The starting design is a 67-residue minibinder that sits against a bacterial pyridoxamine 5'-phosphate oxidase family protein, using three helices and the loops around them.

Target sequence: MLPEKLLEVLKHEGVVSITTWANNEAHVTNTWNSYLKVDGDDLWVPAAGLTSSENDLKVNNRAIVTLGAREVEGFNGYQGTGFRLECTTSFLTEGEIFDKMYAEYPFINRVLVLHVQSAKQLL

Starting binder: EEPLSKPQAQALFDEGVRLNKEVQRTGSPAAAARLAEIEARLRREFVRRGAPPPPEGTSILFAFTDN

This is the structural model for those sequences.
């Protein structure tokens, strides 16, 4: 189960950072909190482009994801919190999940599924 | 307006990515104008589908900044 605080963060707009790596080089892509769809322990990302990220993921299917929201209270009562997620990944080019996302995001050619392995609240 | 097919939407997205890079490299007014047309066309497709478009003033191309 994803932490309740993470689900609260996802109700507010913010920027998601997705980092992948291979051959001693990292690549970063971004999306919006509002683009992510929650499915159990998975997050669905509408994907187009992402060539460098996809090439990294062919070498190893892991990603580090960070996101936050200033509206959500952190550990010590400060306004704002965020998470670091460690994920494995899958790409879907067809099927029920793809069809649902394509209906909402006309520009995608696939869905990047983030299989969240751990979620660490950072503040 | 005609619905965008999947290949048409993908082609528009890919052209937008290329144009965004061209605008950054050269400042080409023609590239900027075509990019704006692509952004507007993709927004209209969100609306046609009854789907929420990205926030007004936000680029649809945001999700591919690492290409």

The binder's first two helices cover the target's stretch from Tyr102 to Phe107. Its third helix lays Phe62 on a target strand, and its tail reaches the target around Gly49 to Ser52. All structures and outcomes here are computed, with nothing measured in a lab. Each mutant is built on the running best, initially this design, and compared with it.

## Mutant 1: K6N

Problem: Lys6, in the binder's first helix, rests on target Tyr102 and hydrogen-bonds to it through its own backbone. What does K6N do?

Solution: The mutant ranks lower and is set aside. It has no reliably modelled pose, so contacts cannot tell us why.

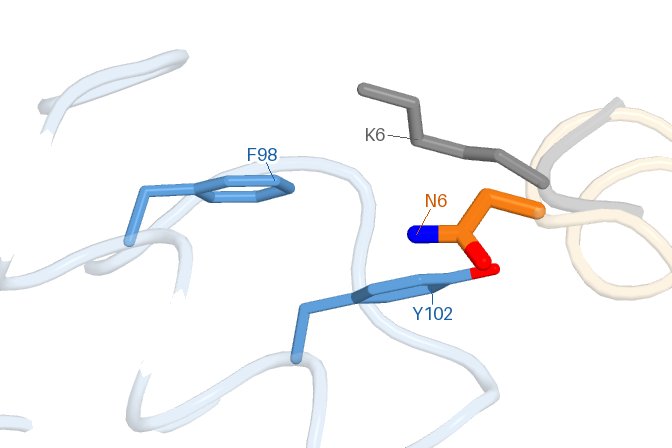
K6N laid onto the earlier pose near target Phe98 and Tyr102, with the old side chain gray, the new one orange and target residues blue. The close-ups each come from a single predicted structure, whose polar contacts are dashed; the text follows the consensus of the predictions, so the two can differ.

## Mutant 2: Q10R and G16M

Problem: In the binder's first helix, Gln10 grazes target Ile108 and Asn109, while Gly16 makes no lasting contact. How do Q10R and G16M fare together?

Solution: The modelled interface improves, and both changes carry forward. Arg10 hydrogen-bonds to the backbone of target Phe107. Met16 finds no regular partner, but may steady the helix better than flexible glycine. This pairing cannot assign credit to either.

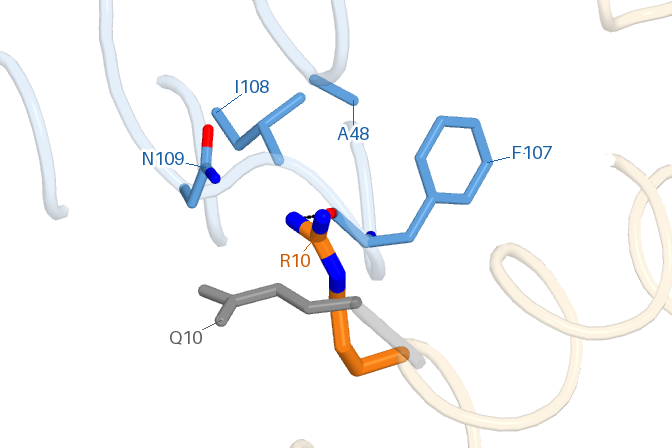
Q10R beside target Ala48, Phe107, Ile108 and Asn109.

## Mutant 3: E45D and F62L

Problem: The binder's second-helix Glu45 touches target Pro106, and its third-helix Phe62 covers target Val15, Asn30 and Trp32. What happens with E45D and F62L?

Solution: This is a far poorer predicted binder, with no dependable pose. Both side chains shrink and may fall short of their partners, though either change could be responsible.

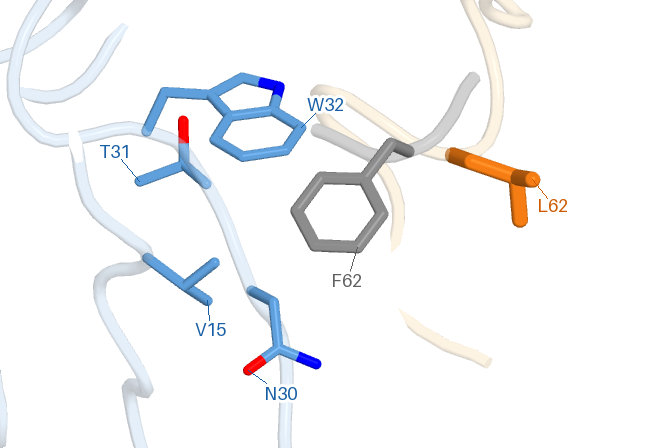
F62L against target Val15, Asn30, Thr31 and Trp32.

## Mutant 4: K6P

Problem: Binder Lys6 leans on target Tyr102 near the start of the first helix. Does K6P suit this spot?

Solution: The change is expected to hurt. Pro6 touches target Tyr102 and Pro106, but binder Glu45 and Phe46 lose Pro106, and binder Leu42 loses target Phe107. The rigid ring may alter how the neighboring helix sits.

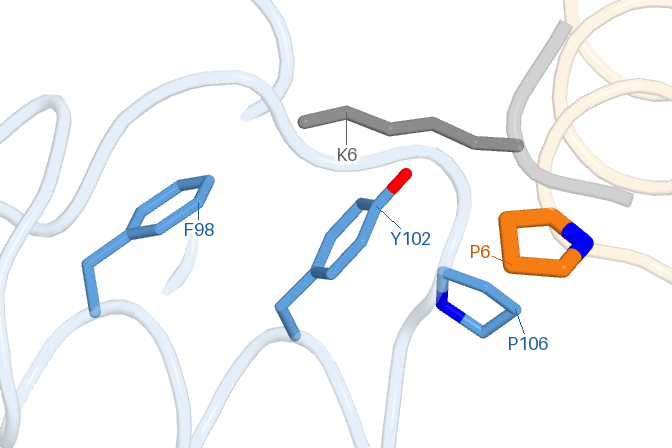
K6P near target Phe98, Tyr102 and Pro106.

## Mutant 5: F46M

Problem: Phe46, in the binder's second helix, lies against target Tyr105, Pro106 and Phe107. What comes of trading its ring for a flexible chain with F46M?

Solution: The mutant ranks higher and becomes the running best. Met46 keeps target Tyr105 and Phe107 while releasing Pro106, and binder Ala51 now also reaches Tyr105. Methionine may fit more comfortably beside these aromatic rings while remaining hydrophobic.

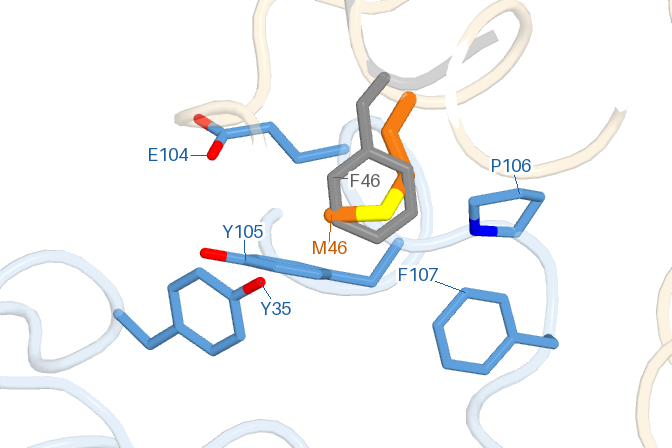
F46M among target Tyr35, Tyr105, Pro106 and Phe107.

## Mutant 6: A51R

Problem: Ala51, in the loop after the binder's second helix, touches target Glu104 and Tyr105. How does the longer, charged side chain of A51R do?

Solution: The modelled interface deteriorates sharply. Arg51 hydrogen-bonds to target Ser34 and Tyr105, but binder Pro52 comes off target Ser34 and Tyr35, and binder Arg49 loses its bond to target Ala103. The new bonds probably cost the loop its close fit.

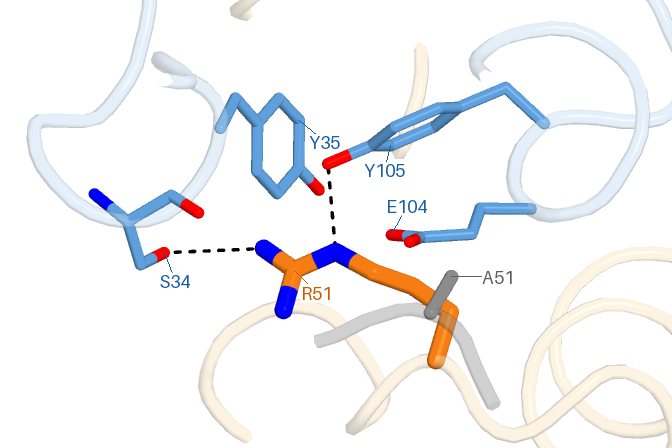
A51R with target Ser34, Tyr35, Glu104 and Tyr105.

## Mutant 7: R10Q

Problem: Binder Arg10 touches target Phe107 and Asn109 and bonds to the Phe107 backbone. What does restoring glutamine with R10Q do?

Solution: The ranking is essentially unchanged, so Arg10 stays. Gln10 still touches target Phe107 and bonds to the Ile108 backbone instead, suggesting that either donor serves. This hints that G16M mattered in the earlier pair, although the background now differs.

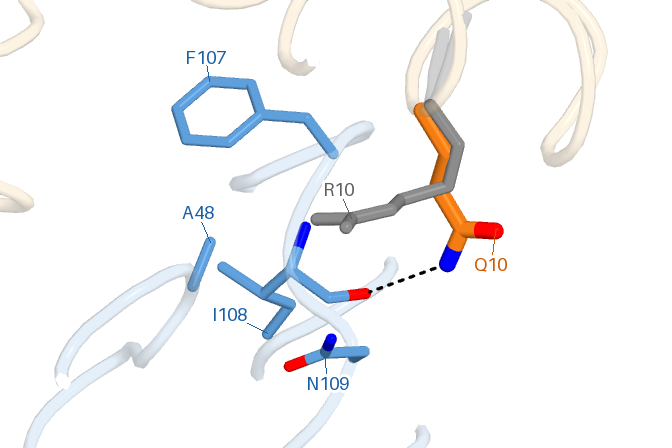
R10Q beside target Ala48, Phe107, Ile108 and Asn109.

## Mutant 8: P54A

Problem: The binder's loop residue Pro54 only brushes target Tyr35. What is the effect of P54A?

Solution: The result is expected to be a weaker binder. Ala54 makes the same faint contact, while others shuffle and binder Arg49 loses its bond to target Tyr102. Proline restricts the backbone, so its value may lie in shaping the loop.

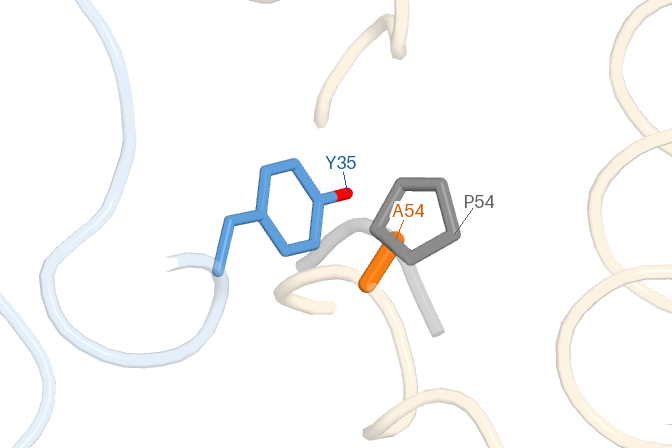
P54A next to target Tyr35.

## Mutant 9: A9S

Problem: Ala9, in the binder's first helix, sits on target Pro106. Does adding a hydroxyl with A9S matter?

Solution: Predicted binding stays about level, and Ala9 is retained. Ser9 touches target Pro106 and Phe107, and binder Asn67 gains bonds to target Ser53. Either small side chain seems to fit.

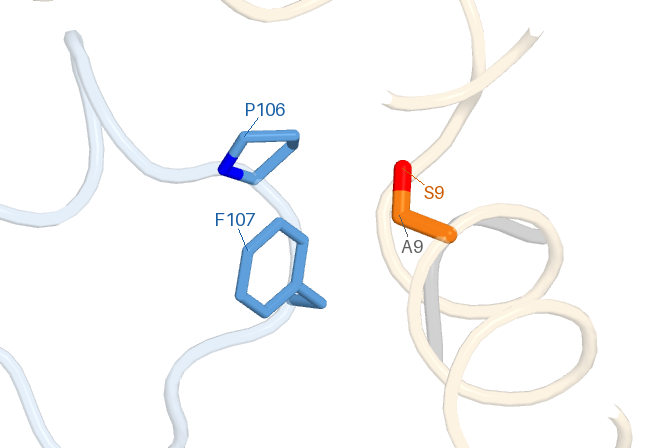
A9S against target Pro106 and Phe107.

## Mutant 10: L42M and R49M

Problem: In the binder's second helix, Leu42 touches target Phe107. Binder Arg49 lies along target Ala103, Glu104 and Pro106, bonding to the backbones of Tyr102 and Ala103. What do L42M and R49M bring?

Solution: Together they are expected to hurt badly. Both methionines preserve the packing, but Met49 cannot make arginine's hydrogen bonds to the end of the target helix. That loss is a plausible cause, though L42M may contribute.

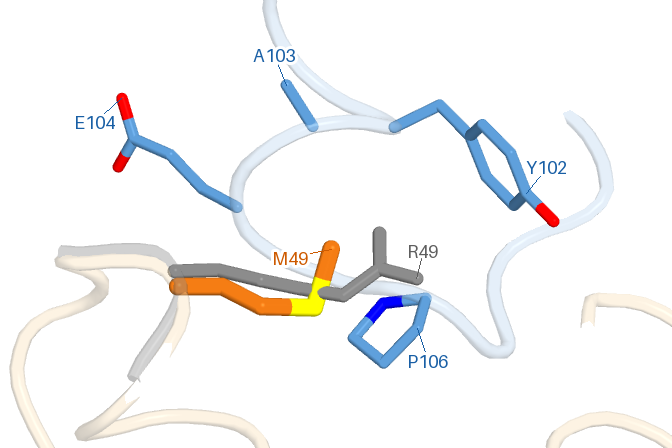
R49M beside target Tyr102, Ala103, Glu104 and Pro106.

## Mutant 11: F64I

Problem: Phe64, in the binder's third helix, sits among target Tyr35, Pro46, Ala47, Ala48 and Phe107. How does another hydrophobic residue compare in F64I?

Solution: It ranks far lower. Ile64 merely skims target Asn30 and Ala48, and binder Met46 loses target Phe107. A short, branched side chain probably cannot fill the pocket as the flat ring does.

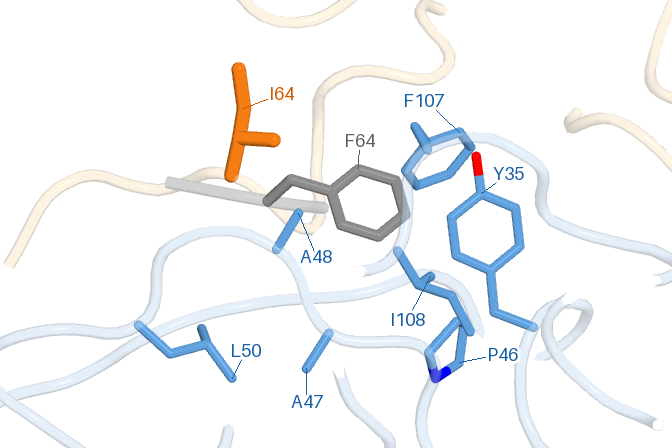
F64I with target Tyr35, Pro46, Ala47, Ala48 and Phe107.

## Mutant 12: P54I

Problem: Binder Pro54 has only a glancing contact with target Tyr35. What does the bulkier P54I do?

Solution: The modelled interface deteriorates. Ile54 engages Tyr35 no better, while binder Arg49 loses its bond to target Ala103 and binder Ala51 leaves target Tyr105. As with alanine, losing proline's restraint may loosen the loop.

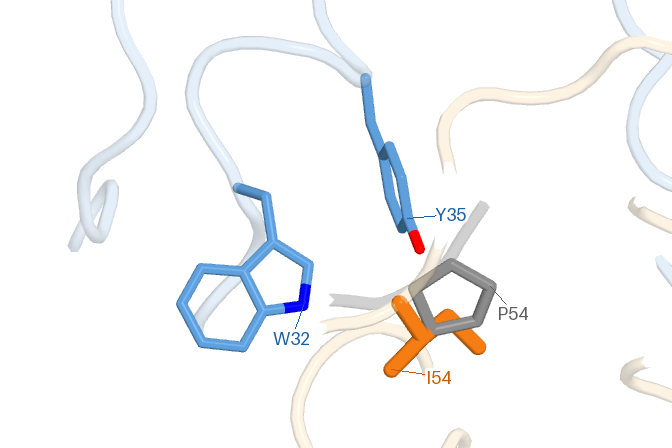
P54I near target Trp32 and Tyr35.

## Mutant 13: L42W and A63N

Problem: Binder Leu42 touches target Phe107, and the binder's third-helix Ala63 meets target Thr31 and Tyr35. How do L42W and A63N fare?

Solution: The pair makes a much poorer predicted binder. Trp42 reaches target Pro106 and Phe107, and Asn63 bonds to target Thr29, but the pose moves and binder Met46 loses target Tyr105 and Phe107. Either larger side chain could be pushing the binder out of place.

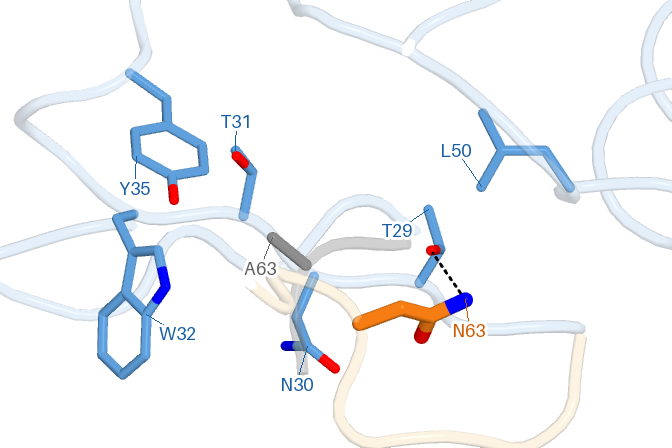
A63N near target Thr29, Thr31, Trp32 and Tyr35.

## Mutant 14: K6N

Problem: Binder Lys6 still rests on target Tyr102. What does K6N do with Q10R, G16M and F46M in place?

Solution: Here it is expected to help, and it joins the running best. Asn6 bonds to the backbone of target Tyr102 and touches Tyr102 and Pro106, while binder Phe64 gains target Ile108. Since the same change ranks lower in the starting design, the short amide probably pays off only when the rest of the binder positions it well.

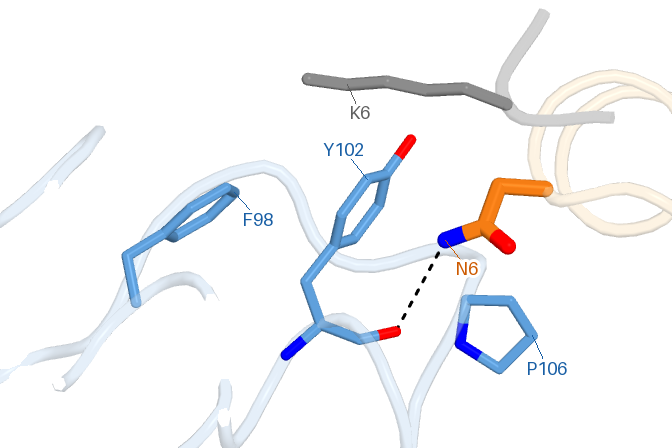
K6N beside target Phe98, Tyr102 and Pro106.

## Mutant 15: M46W

Problem: Binder Met46 nestles against target Tyr105 and Phe107. Does M46W suit these aromatic neighbors?

Solution: The mutant ranks much lower. Trp46 keeps both partners, but binder Phe64 loses target Tyr105 and Ile108. Crowding is a likely reason, consistent with methionine also outranking phenylalanine here.

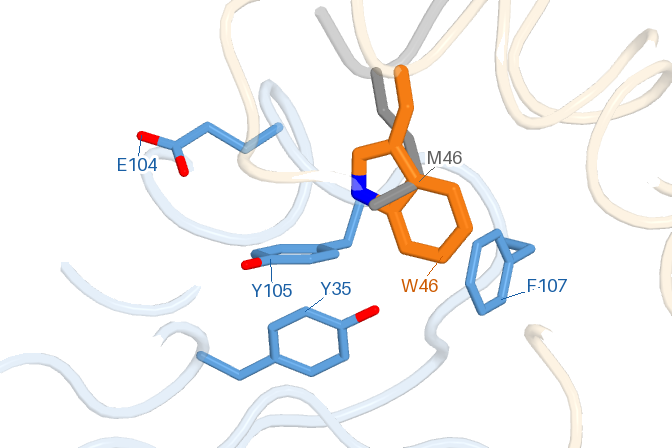
M46W among target Tyr35, Glu104, Tyr105 and Phe107.

## Mutant 16: F64Y and D66K

Problem: Binder Phe64 fills its pocket, now including target Tyr105 and Ile108. In the binder's tail, Asp66 touches target Gly49 and hydrogen-bonds to Leu50 and Thr51. What follows from F64Y and D66K?

Solution: A far weaker binder is expected. The pose shifts, Tyr64 just grazes target Thr29 and Ala48, and Lys66 has no stable partner. The pocket may reject a hydroxyl, and lysine's side chain cannot accept hydrogen bonds as aspartate does, but this mutant cannot separate those effects.

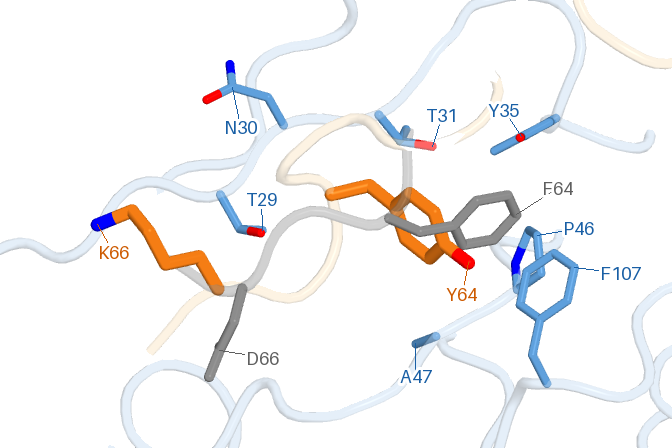
F64Y and D66K, with the old binder laid onto the new pose, near target Thr29, Tyr35, Pro46 and Phe107.

## Mutant 17: R49Y

Problem: Binder Arg49 bonds to the backbone of target Ala103 and touches Glu104 and Pro106. How does R49Y compare?

Solution: It ranks far lower, and no trustworthy pose emerges to explain why. Tyrosine, like methionine, may be unable to reproduce arginine's bonding to the target backbone.

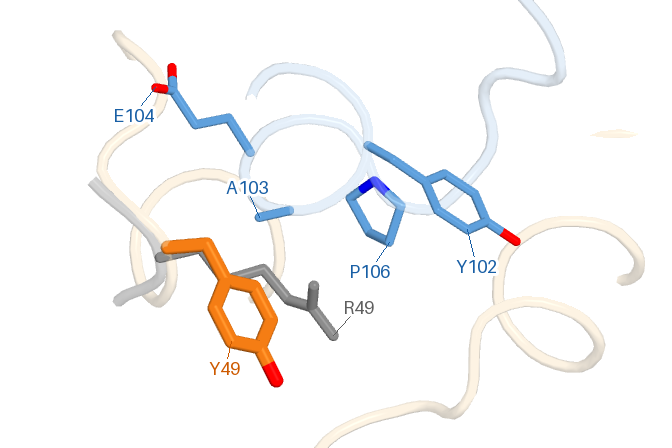
R49Y near target Tyr102, Ala103, Glu104 and Pro106.

## Mutant 18: F64L

Problem: Binder Phe64 contacts target Tyr35, Pro46 through Ala48, Tyr105, Phe107 and Ile108. What does F64L do?

Solution: The modelled interface deteriorates greatly. Leu64 still packs against target Tyr35, Pro46 and Phe107, and its backbone bonds to those of Ala48 and Gly49, but it misses Tyr105 and Ile108. The added bonds apparently cannot make up for a less completely filled pocket.

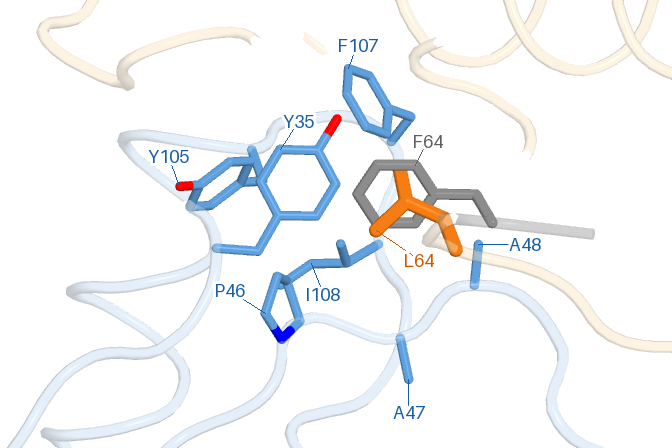
F64L with target Tyr35, Pro46, Ala48, Tyr105, Phe107 and Ile108.

## Mutant 19: F64Y

Problem: The ring of binder Phe64 is surrounded by target residues including Tyr35, Pro46 and Phe107. What does F64Y do on its own?

Solution: It gives a far poorer predicted binder. Tyr64 keeps only target Ala48, and binder Asn6 loses its bond to target Tyr102. The hydroxyl alone is enough for a large drop, probably because the pocket lacks room or a polar partner for it.

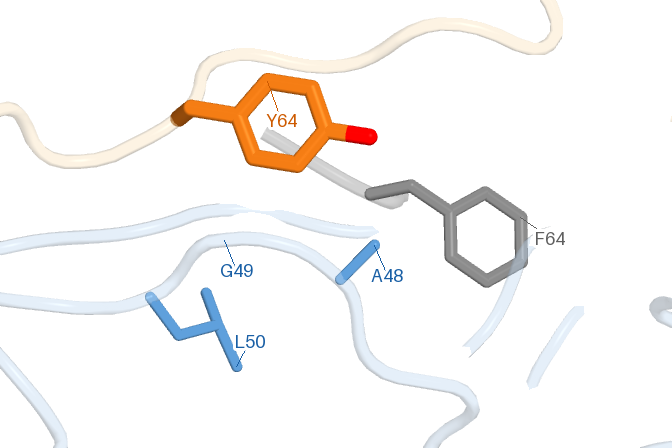
F64Y, with the old binder laid onto the new pose, beside target Ala48, Gly49 and Leu50.

## What this target wants

The best design overall is mutant 14, carrying K6N, Q10R, G16M and F46M. It ranks far higher than the start, and its interface is confidently predicted.

Final binder: EEPLSNPQARALFDEMVRLNKEVQRTGSPAAAARLAEIEARLRREMVRRGAPPPPEGTSILFAFTDN

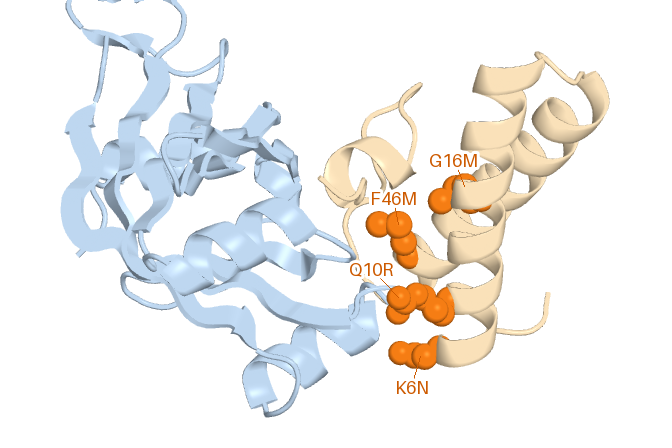
The final complex, with the target pale blue, the binder pale orange and side chains that differ from the start as orange spheres.

The predictions favor a close hydrophobic fit around target Tyr35, Tyr105 and Phe107. Binder position 64 calls for phenylalanine, with isoleucine, leucine and tyrosine all far behind. At binder position 46, flexible methionine beats both aromatic residues tried. Binder Phe62 covers the target's strands, though its only substitution comes paired with another change.

Around that core, the predictions favor hydrogen bonds to the target backbone. Binder Arg49 appears especially important, Asn6 helps in the later background, and position 10 accepts arginine or glutamine. Binder Asp66 makes such bonds too, but is never changed alone. Elsewhere in the binder, the preferences are a small residue at 9, alanine at 51 and proline at 54.

The changes to avoid, by these predictions, are extra bulk at binder positions 46 and 51, replacing Arg49, Pro54 or Phe64, and adding hydrogen bonds at the expense of the surrounding fit.